Interviewer: The target is the RNA-binding protein KhpA, from unclassified Acidobacteriota: MDPGEALLSVARRLVDRPEAVRLGVEGPAGEASFLLDVAPEERGKLIGREGRVIKALRTLLAARDARLGHHHDLDVGDD

The starting nanobody, numbered sequentially: EVQLVESGGGLVQAGGSLGLSCSASGLLVRDTDNGWYRQAPGKQREFVARILVSGTLEYADTVKGRFTISRDNAKNTVYLQMNSLKPEDTAVYYCSSEISLGIIYWGQGTLVTVSS

The predicted pose of the binder on its target:
Amino acid sequence: MDPGEALLSVARRLVDRPEAVRLGVEGPAGEASFLLDVAPEERGKLIGREGRVIKALRTLLAARDARLGHHHDLDVGDD
Amino acid sequence: EVQLVESGGGLVQAGGSLGLSCSASGLLVRDTDNGWYRQAPGKQREFVARILVSGTLEYADTVKGRFTISRDNAKNTVYLQMNSLKPEDTAVYYCSSEISLGIIYWGQGTLVTVSS
Repeated sequence: MDPGEALLSVARRLVDRPEAVRLGVEGPAGEASFLLDVAPEERGKLIGREGRVIKALRTLLAARDARLGHHHDLDVGDD
Repeated sequence: EVQLVESGGGLVQAGGSLGLSCSASGLLVRDTDNGWYRQAPGKQREFVARILVSGTLEYADTVKGRFTISRDNAKNTVYLQMNSLKPEDTAVYYCSSEISLGIIYWGQGTLVTVSS
């Protein structure tokens, strides 16, 4: 049920090298910033065309946040 | 909830020493890979040192021989002893704990300023 674990699980299903996916967590529970880190050549799979994938992930996170009174951010890592 | 809190940062003269601490709660440092990273203004966060669950130690070439990472499982704390400090070591230092699932928890950082 942890939103970070859920994000990590979804991200791993979207890439060809799921073992390289990491989730960074900064800040307290319910107020954390999440950073998905993947192999550089696979970042486009997490972002999607015109940001459609990352926007969908943020929307799902925000819906869960609204239900629970939480406030999380989500980004994809960049070198 | 998992929290990592760095402490021990401050102003120190070149050639000096400083010890950083990272107190963990909500996880056991003995069960994680623990690291120190640093970020100078306008630069990307860079690796400094890591102690794996196995006890294996890893250091960036720029700090090897000068910095020592260690872990006190009883106090649930990770340390970075920094000796022979140089102005280029000036940065915000972050500790991290990676659990086997692939989640990396980050602290808020502690500023180290090394003056000449």

Designer: All structures and binding outcomes here come from computation rather than measurement.

Interviewer: Would asparagine in place of the binder's Gly102, in CDR3, disrupt binding?

Designer: Yes, predicted binding is badly disrupted. Gly102 hydrogen-bonds to the target's Leu23, backbone to backbone, whereas this candidate has no reliable pose. Glycine needs little room and adopts unusual backbone angles, and either may matter here.

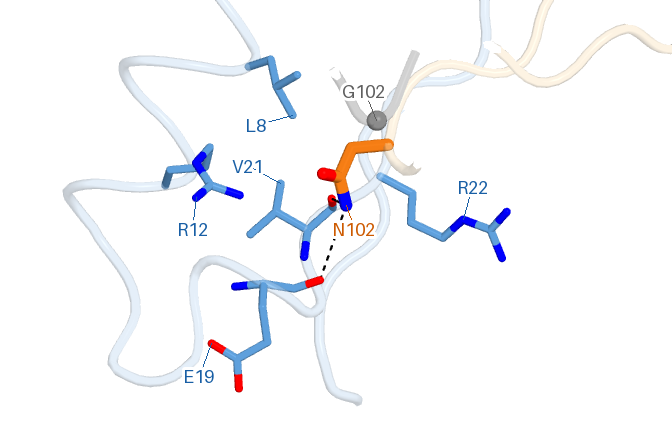
Asparagine in place of Gly102 near Leu8, Arg12 and Arg22, with the old side chain gray, the new orange and target residues blue. In every panel, a dashed line is a polar contact in that particular model; the text goes by what most predictions agree on, which may be fewer bonds.

Interviewer: Are tyrosine in place of Leu101 and leucine in place of Tyr105 neutral?

Designer: No, they're predicted to be very detrimental. In the reference, still the starting design, Leu101 lies against the target's Glu5 and Tyr105 against its Val25. No credible complex emerges, and either edit could be responsible.

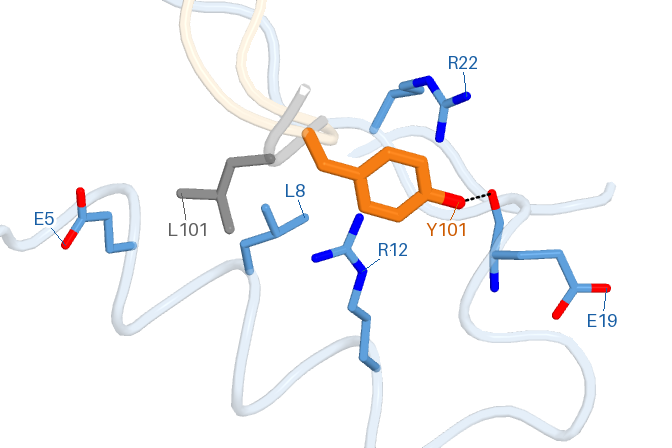
Tyrosine in place of Leu101, near the target's Glu5, Leu8 and Arg12.

Interviewer: How would glutamine in place of Glu98, with valine in place of Leu101, change engagement?

Designer: They sharply weaken modelled engagement, leaving the pose uncertain. Glutamine removes the charge that pairs with the target's Arg22, and valine shortens the side chain touching its Glu5. I can't separate their effects.

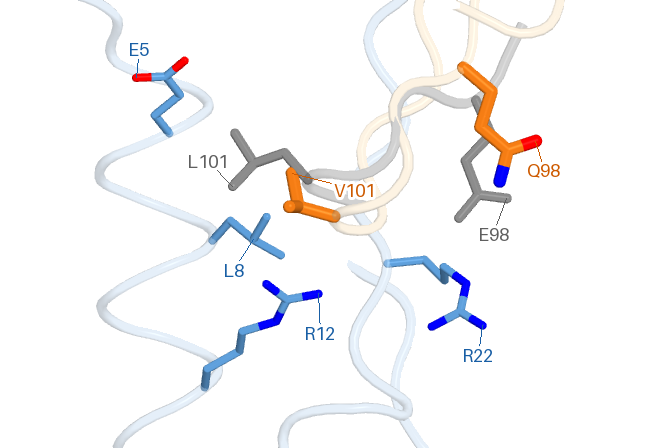
Glutamine in place of Glu98 and valine in place of Leu101, with the target's Glu5 and Arg22.

Interviewer: Do alanine in place of Gly102 and methionine in place of Tyr105 favour binding?

Designer: They strongly disfavour it in the prediction, with no dependable pose. Even a methyl group may be too much beside the target's Leu23, but losing the aromatic ring against its Val25 could also explain this.

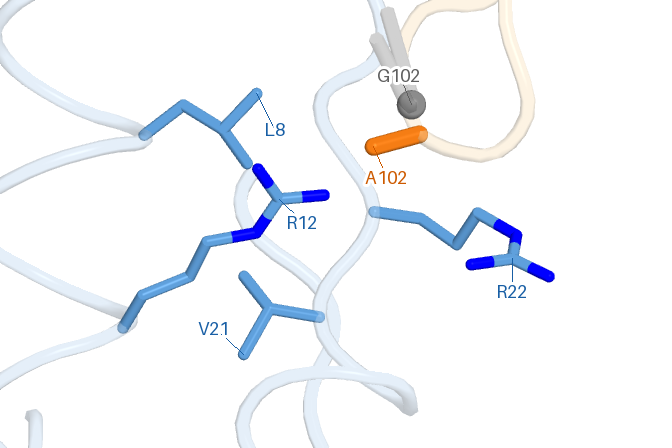
Alanine in place of Gly102, near the target's Leu8, Arg12 and Val21.

Interviewer: Would leucine in place of Glu98 disrupt binding?

Designer: No, it enhances predicted binding and becomes the reference. The salt bridge to the target's Arg22 goes, leucine only grazes that residue, and the binder's Ile104 stops packing against it. Those losses don't explain the gain, but the charge pair seems dispensable.

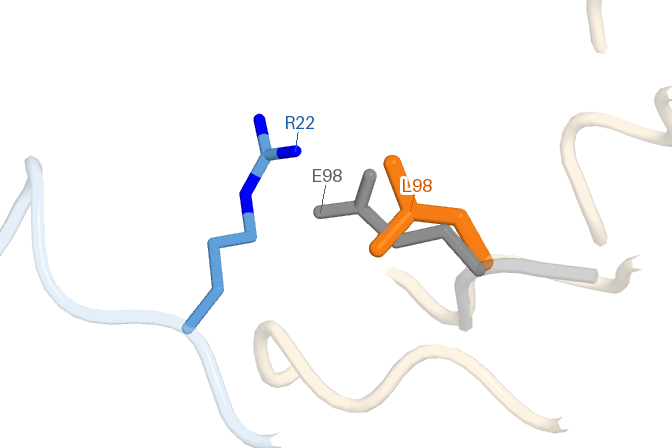
Leucine in place of Glu98, beside the target's Arg22.

Interviewer: Are threonine in place of Ile99 and methionine in place of Ile103 neutral?

Designer: No, they're predicted to be beneficial, and both carry forward. Position 99 makes no lasting contact either way. In the reference, Ile103 touches the target's Glu5, Leu8 and Leu23; methionine trades Leu8 for Gly4, and the binder's Ile104 regains the target's Arg22. A flexible chain may fit better between helix and strand, though neither edit is isolated.

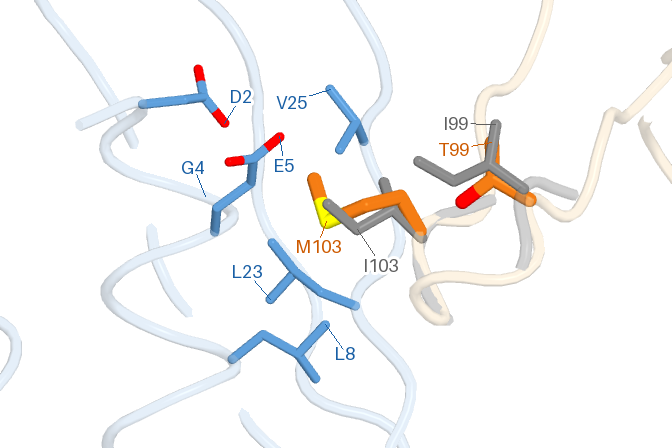
Threonine in place of Ile99 and methionine in place of Ile103, with the target's Gly4, Glu5, Leu8 and Leu23.

Interviewer: How would phenylalanine in place of Met103 change engagement?

Designer: It weakens modelled engagement. The ring keeps methionine's contacts and adds the target's Leu8, but the binder's Leu101 loses its packing on the target's Glu5. The rigid ring may displace its neighbour.

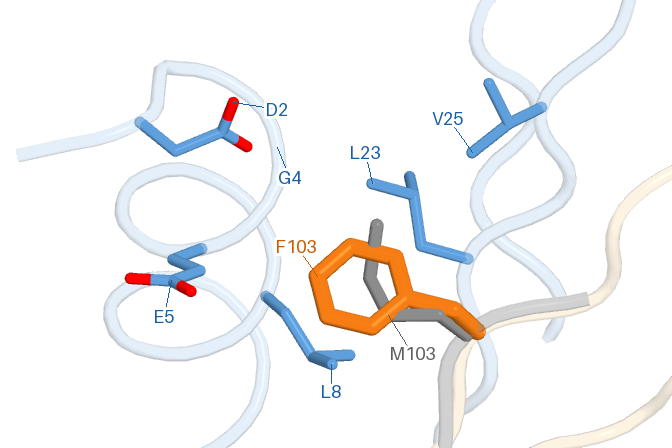
Phenylalanine in place of Met103, near the target's Gly4, Glu5, Leu8 and Leu23.

Interviewer: Does phenylalanine in place of Met103 favour binding alongside tyrosine in place of Ile104?

Designer: The pair strongly disfavours predicted binding. The phenylalanine behaves as before. Tyr104 keeps the backbone hydrogen bonds to the target's Leu23 and Val25 but loses isoleucine's packing on Arg22. Since phenylalanine alone costs less, tyrosine probably adds harm.

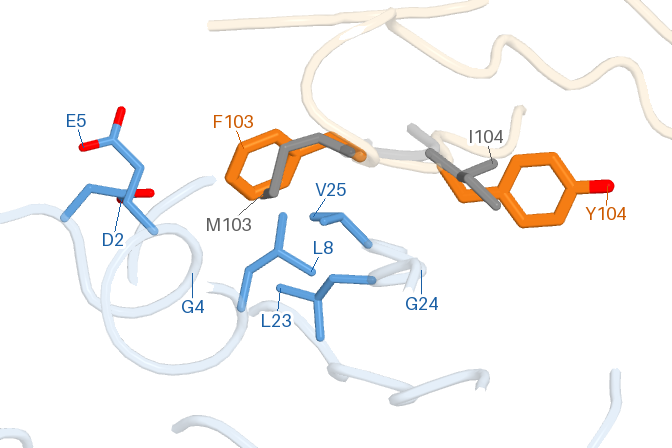
Phenylalanine in place of Met103 and tyrosine in place of Ile104, with the target's Leu23, Gly24 and Val25.

Interviewer: Would threonine in place of Leu98 disrupt binding?

Designer: No, predicted binding looks undisturbed, and the reference keeps leucine. Leu98 now rests against the target's Arg22, while threonine scarcely reaches it, so that contact seems to contribute little.

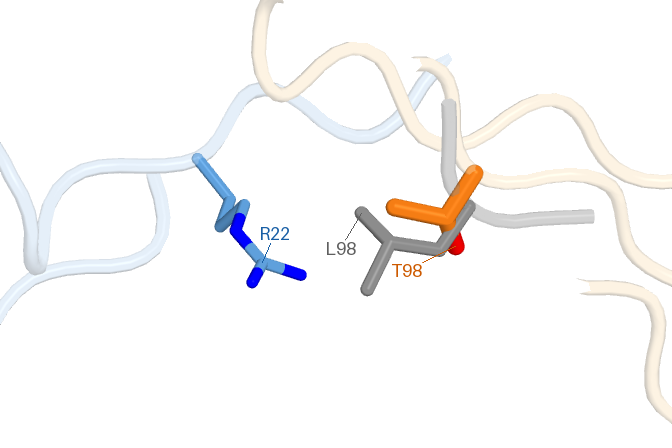
Threonine in place of Leu98, beside the target's Arg22.

Interviewer: Are arginine in place of Leu101 and phenylalanine in place of Tyr105 neutral?

Designer: No, they're predicted to be detrimental. Phe105 still touches the target's Val25. Arg101 keeps the backbone hydrogen bond to the target's Arg12 but loses the packing on Glu5. I suspect that loss, or positive charge near Arg12, though the missing tyrosine hydroxyl could matter.

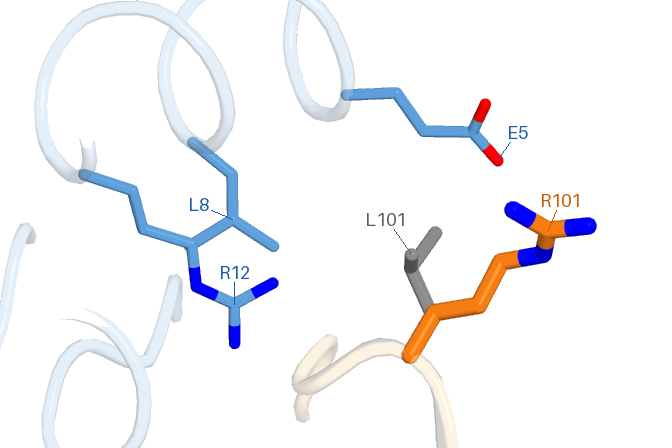
Arginine in place of Leu101, near the target's Glu5, Leu8 and Arg12.

Interviewer: How would phenylalanine in place of both Leu101 and Gly102 change engagement?

Designer: It greatly weakens modelled engagement, and no trustworthy pose remains. Given the asparagine result, I suspect the ring at 102, where glycine's backbone meets the target's Leu23. This says little about phenylalanine at 101.

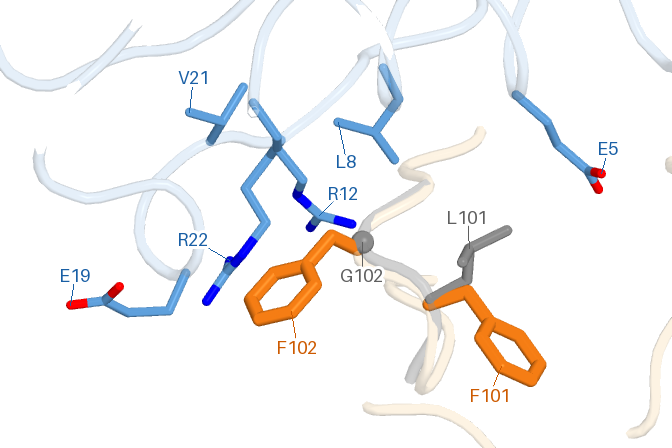
Phenylalanine in place of Leu101 and Gly102, overlaid on the earlier pose near the target's Glu5, Leu8 and Arg12.

Interviewer: Does arginine in place of Tyr105 favour binding or disfavour it?

Designer: It strongly disfavours it in the prediction, with no convincing pose. Tyrosine lays a broad ring against the target's Val25, and a flexible, charged chain is probably a poor partner for that nonpolar side chain.

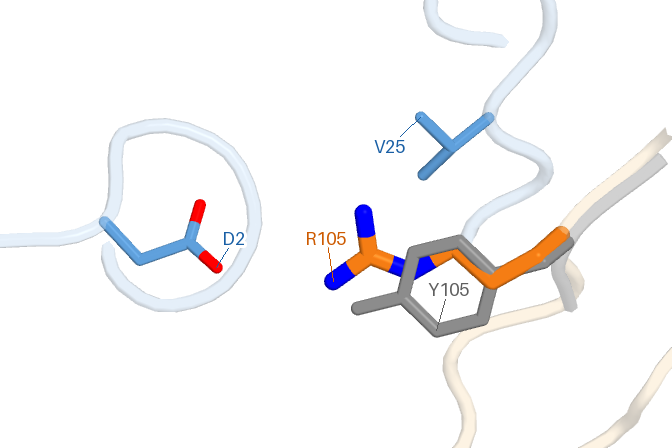
Arginine in place of Tyr105, near the target's Asp2 and Val25.

Interviewer: Would proline in place of Ser100, with phenylalanine in place of Leu101, disrupt binding?

Designer: No, they enhance predicted binding and join the reference. Phe101 retains the packing on the target's Glu5 and the backbone bond to Arg12, and also reaches Leu8. Proline, like serine, has no steady contact, but may stiffen the loop. The credit belongs to the pair.

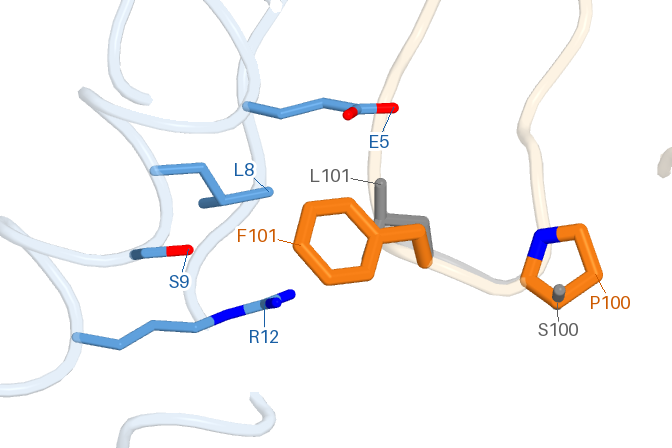
Proline in place of Ser100 and phenylalanine in place of Leu101, with the target's Glu5, Leu8, Ser9 and Arg12.

Interviewer: Are valine in place of Gly102 and leucine in place of Tyr105 neutral?

Designer: No, they're predicted to be severely detrimental, leaving no reliable pose. Branched valine may obstruct backbone pairing with the target's Leu23, while leucine removes the ring against its Val25. Either could suffice.

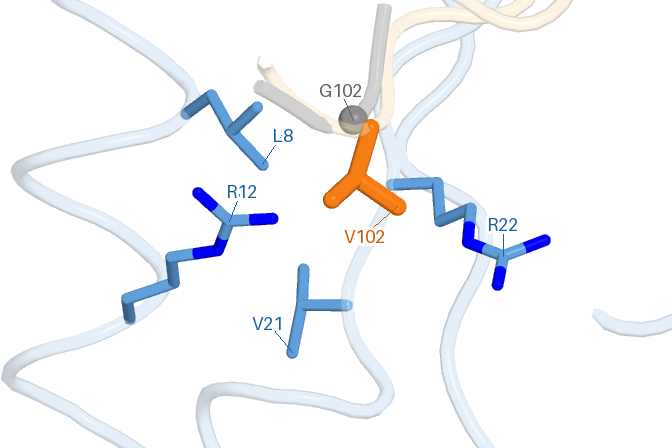
Valine in place of Gly102, overlaid on the earlier pose near the target's Leu8, Arg12 and Val21.

Interviewer: How would aspartate in place of Ile104 change engagement?

Designer: It drastically weakens modelled engagement, and the pose becomes uncertain. Isoleucine packs against the target's Arg22 while its backbone pairs with Leu23 and Val25. Aspartate offers little nonpolar surface and suits strands poorly, which probably outweighs any attraction to arginine.

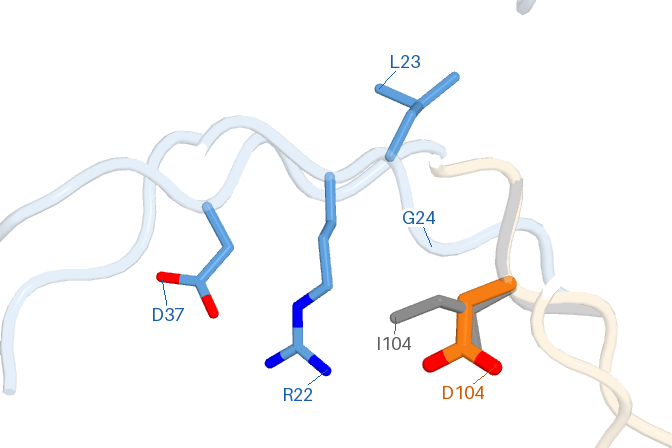
Aspartate in place of Ile104, near the target's Arg22, Leu23, Gly24 and Asp37.

Interviewer: Do aspartate in place of Phe101 and glutamate in place of Gly102 favour binding?

Designer: They heavily disfavour predicted binding, with no credible complex. The ring against the target's Glu5 and Leu8 disappears, negative charge arrives near Glu5, and the glycine is lost. I can't apportion the blame.

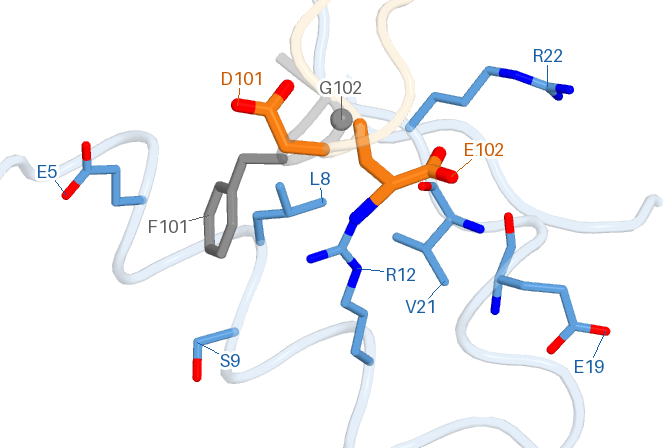
Aspartate in place of Phe101 and glutamate in place of Gly102, near the target's Glu5, Leu8 and Arg12.

Interviewer: Which design comes out best overall?

Designer: The one carrying Leu98, Thr99, Pro100, Phe101 and Met103. Its predicted binding is far better than the start's, with moderate confidence in the interface: EVQLVESGGGLVQAGGSLGLSCSASGLLVRDTDNGWYRQAPGKQREFVARILVSGTLEYADTVKGRFTISRDNAKNTVYLQMNSLKPEDTAVYYCSSLTPFGMIYWGQGTLVTVSS

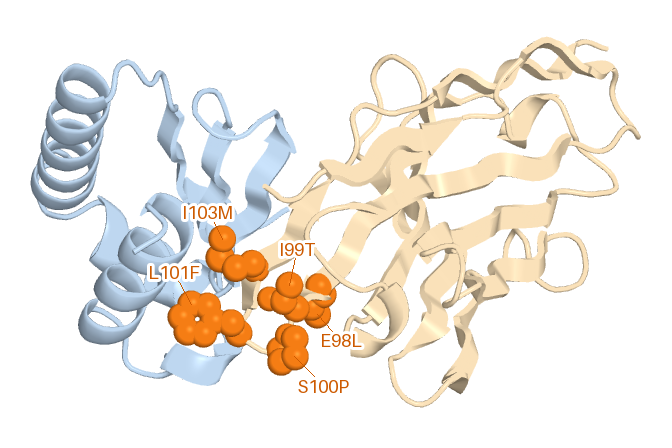
The final complex, with the target pale blue, the binder pale orange and changed side chains as orange spheres.

Interviewer: What does this target want from a binder?

Designer: The predictions favour a CDR3 that runs along the target's strand, with the backbones of the binder's Gly102, Ile104 and framework Trp106 bonding to the target's Leu23 and Val25. At the margins, the binder's Glu1 meets the target's Ala29, and its Arg45 forms a salt bridge with the target's Glu26.

They also favour nonpolar packing: phenylalanine at 101, alongside Pro100, against the target's helix; flexible methionine at 103 between helix and strand; isoleucine at 104 against the target's Arg22; and tyrosine at 105 against its Val25. At 98, uncharged leucine or threonine serves.

They argue against a rigid ring at 103, tyrosine or aspartate at 104, and arginine at 105. Charge at 101 looks unpromising too, though it only appears with other edits. Keep glycine at 102, since every candidate replacing it loses a dependable pose.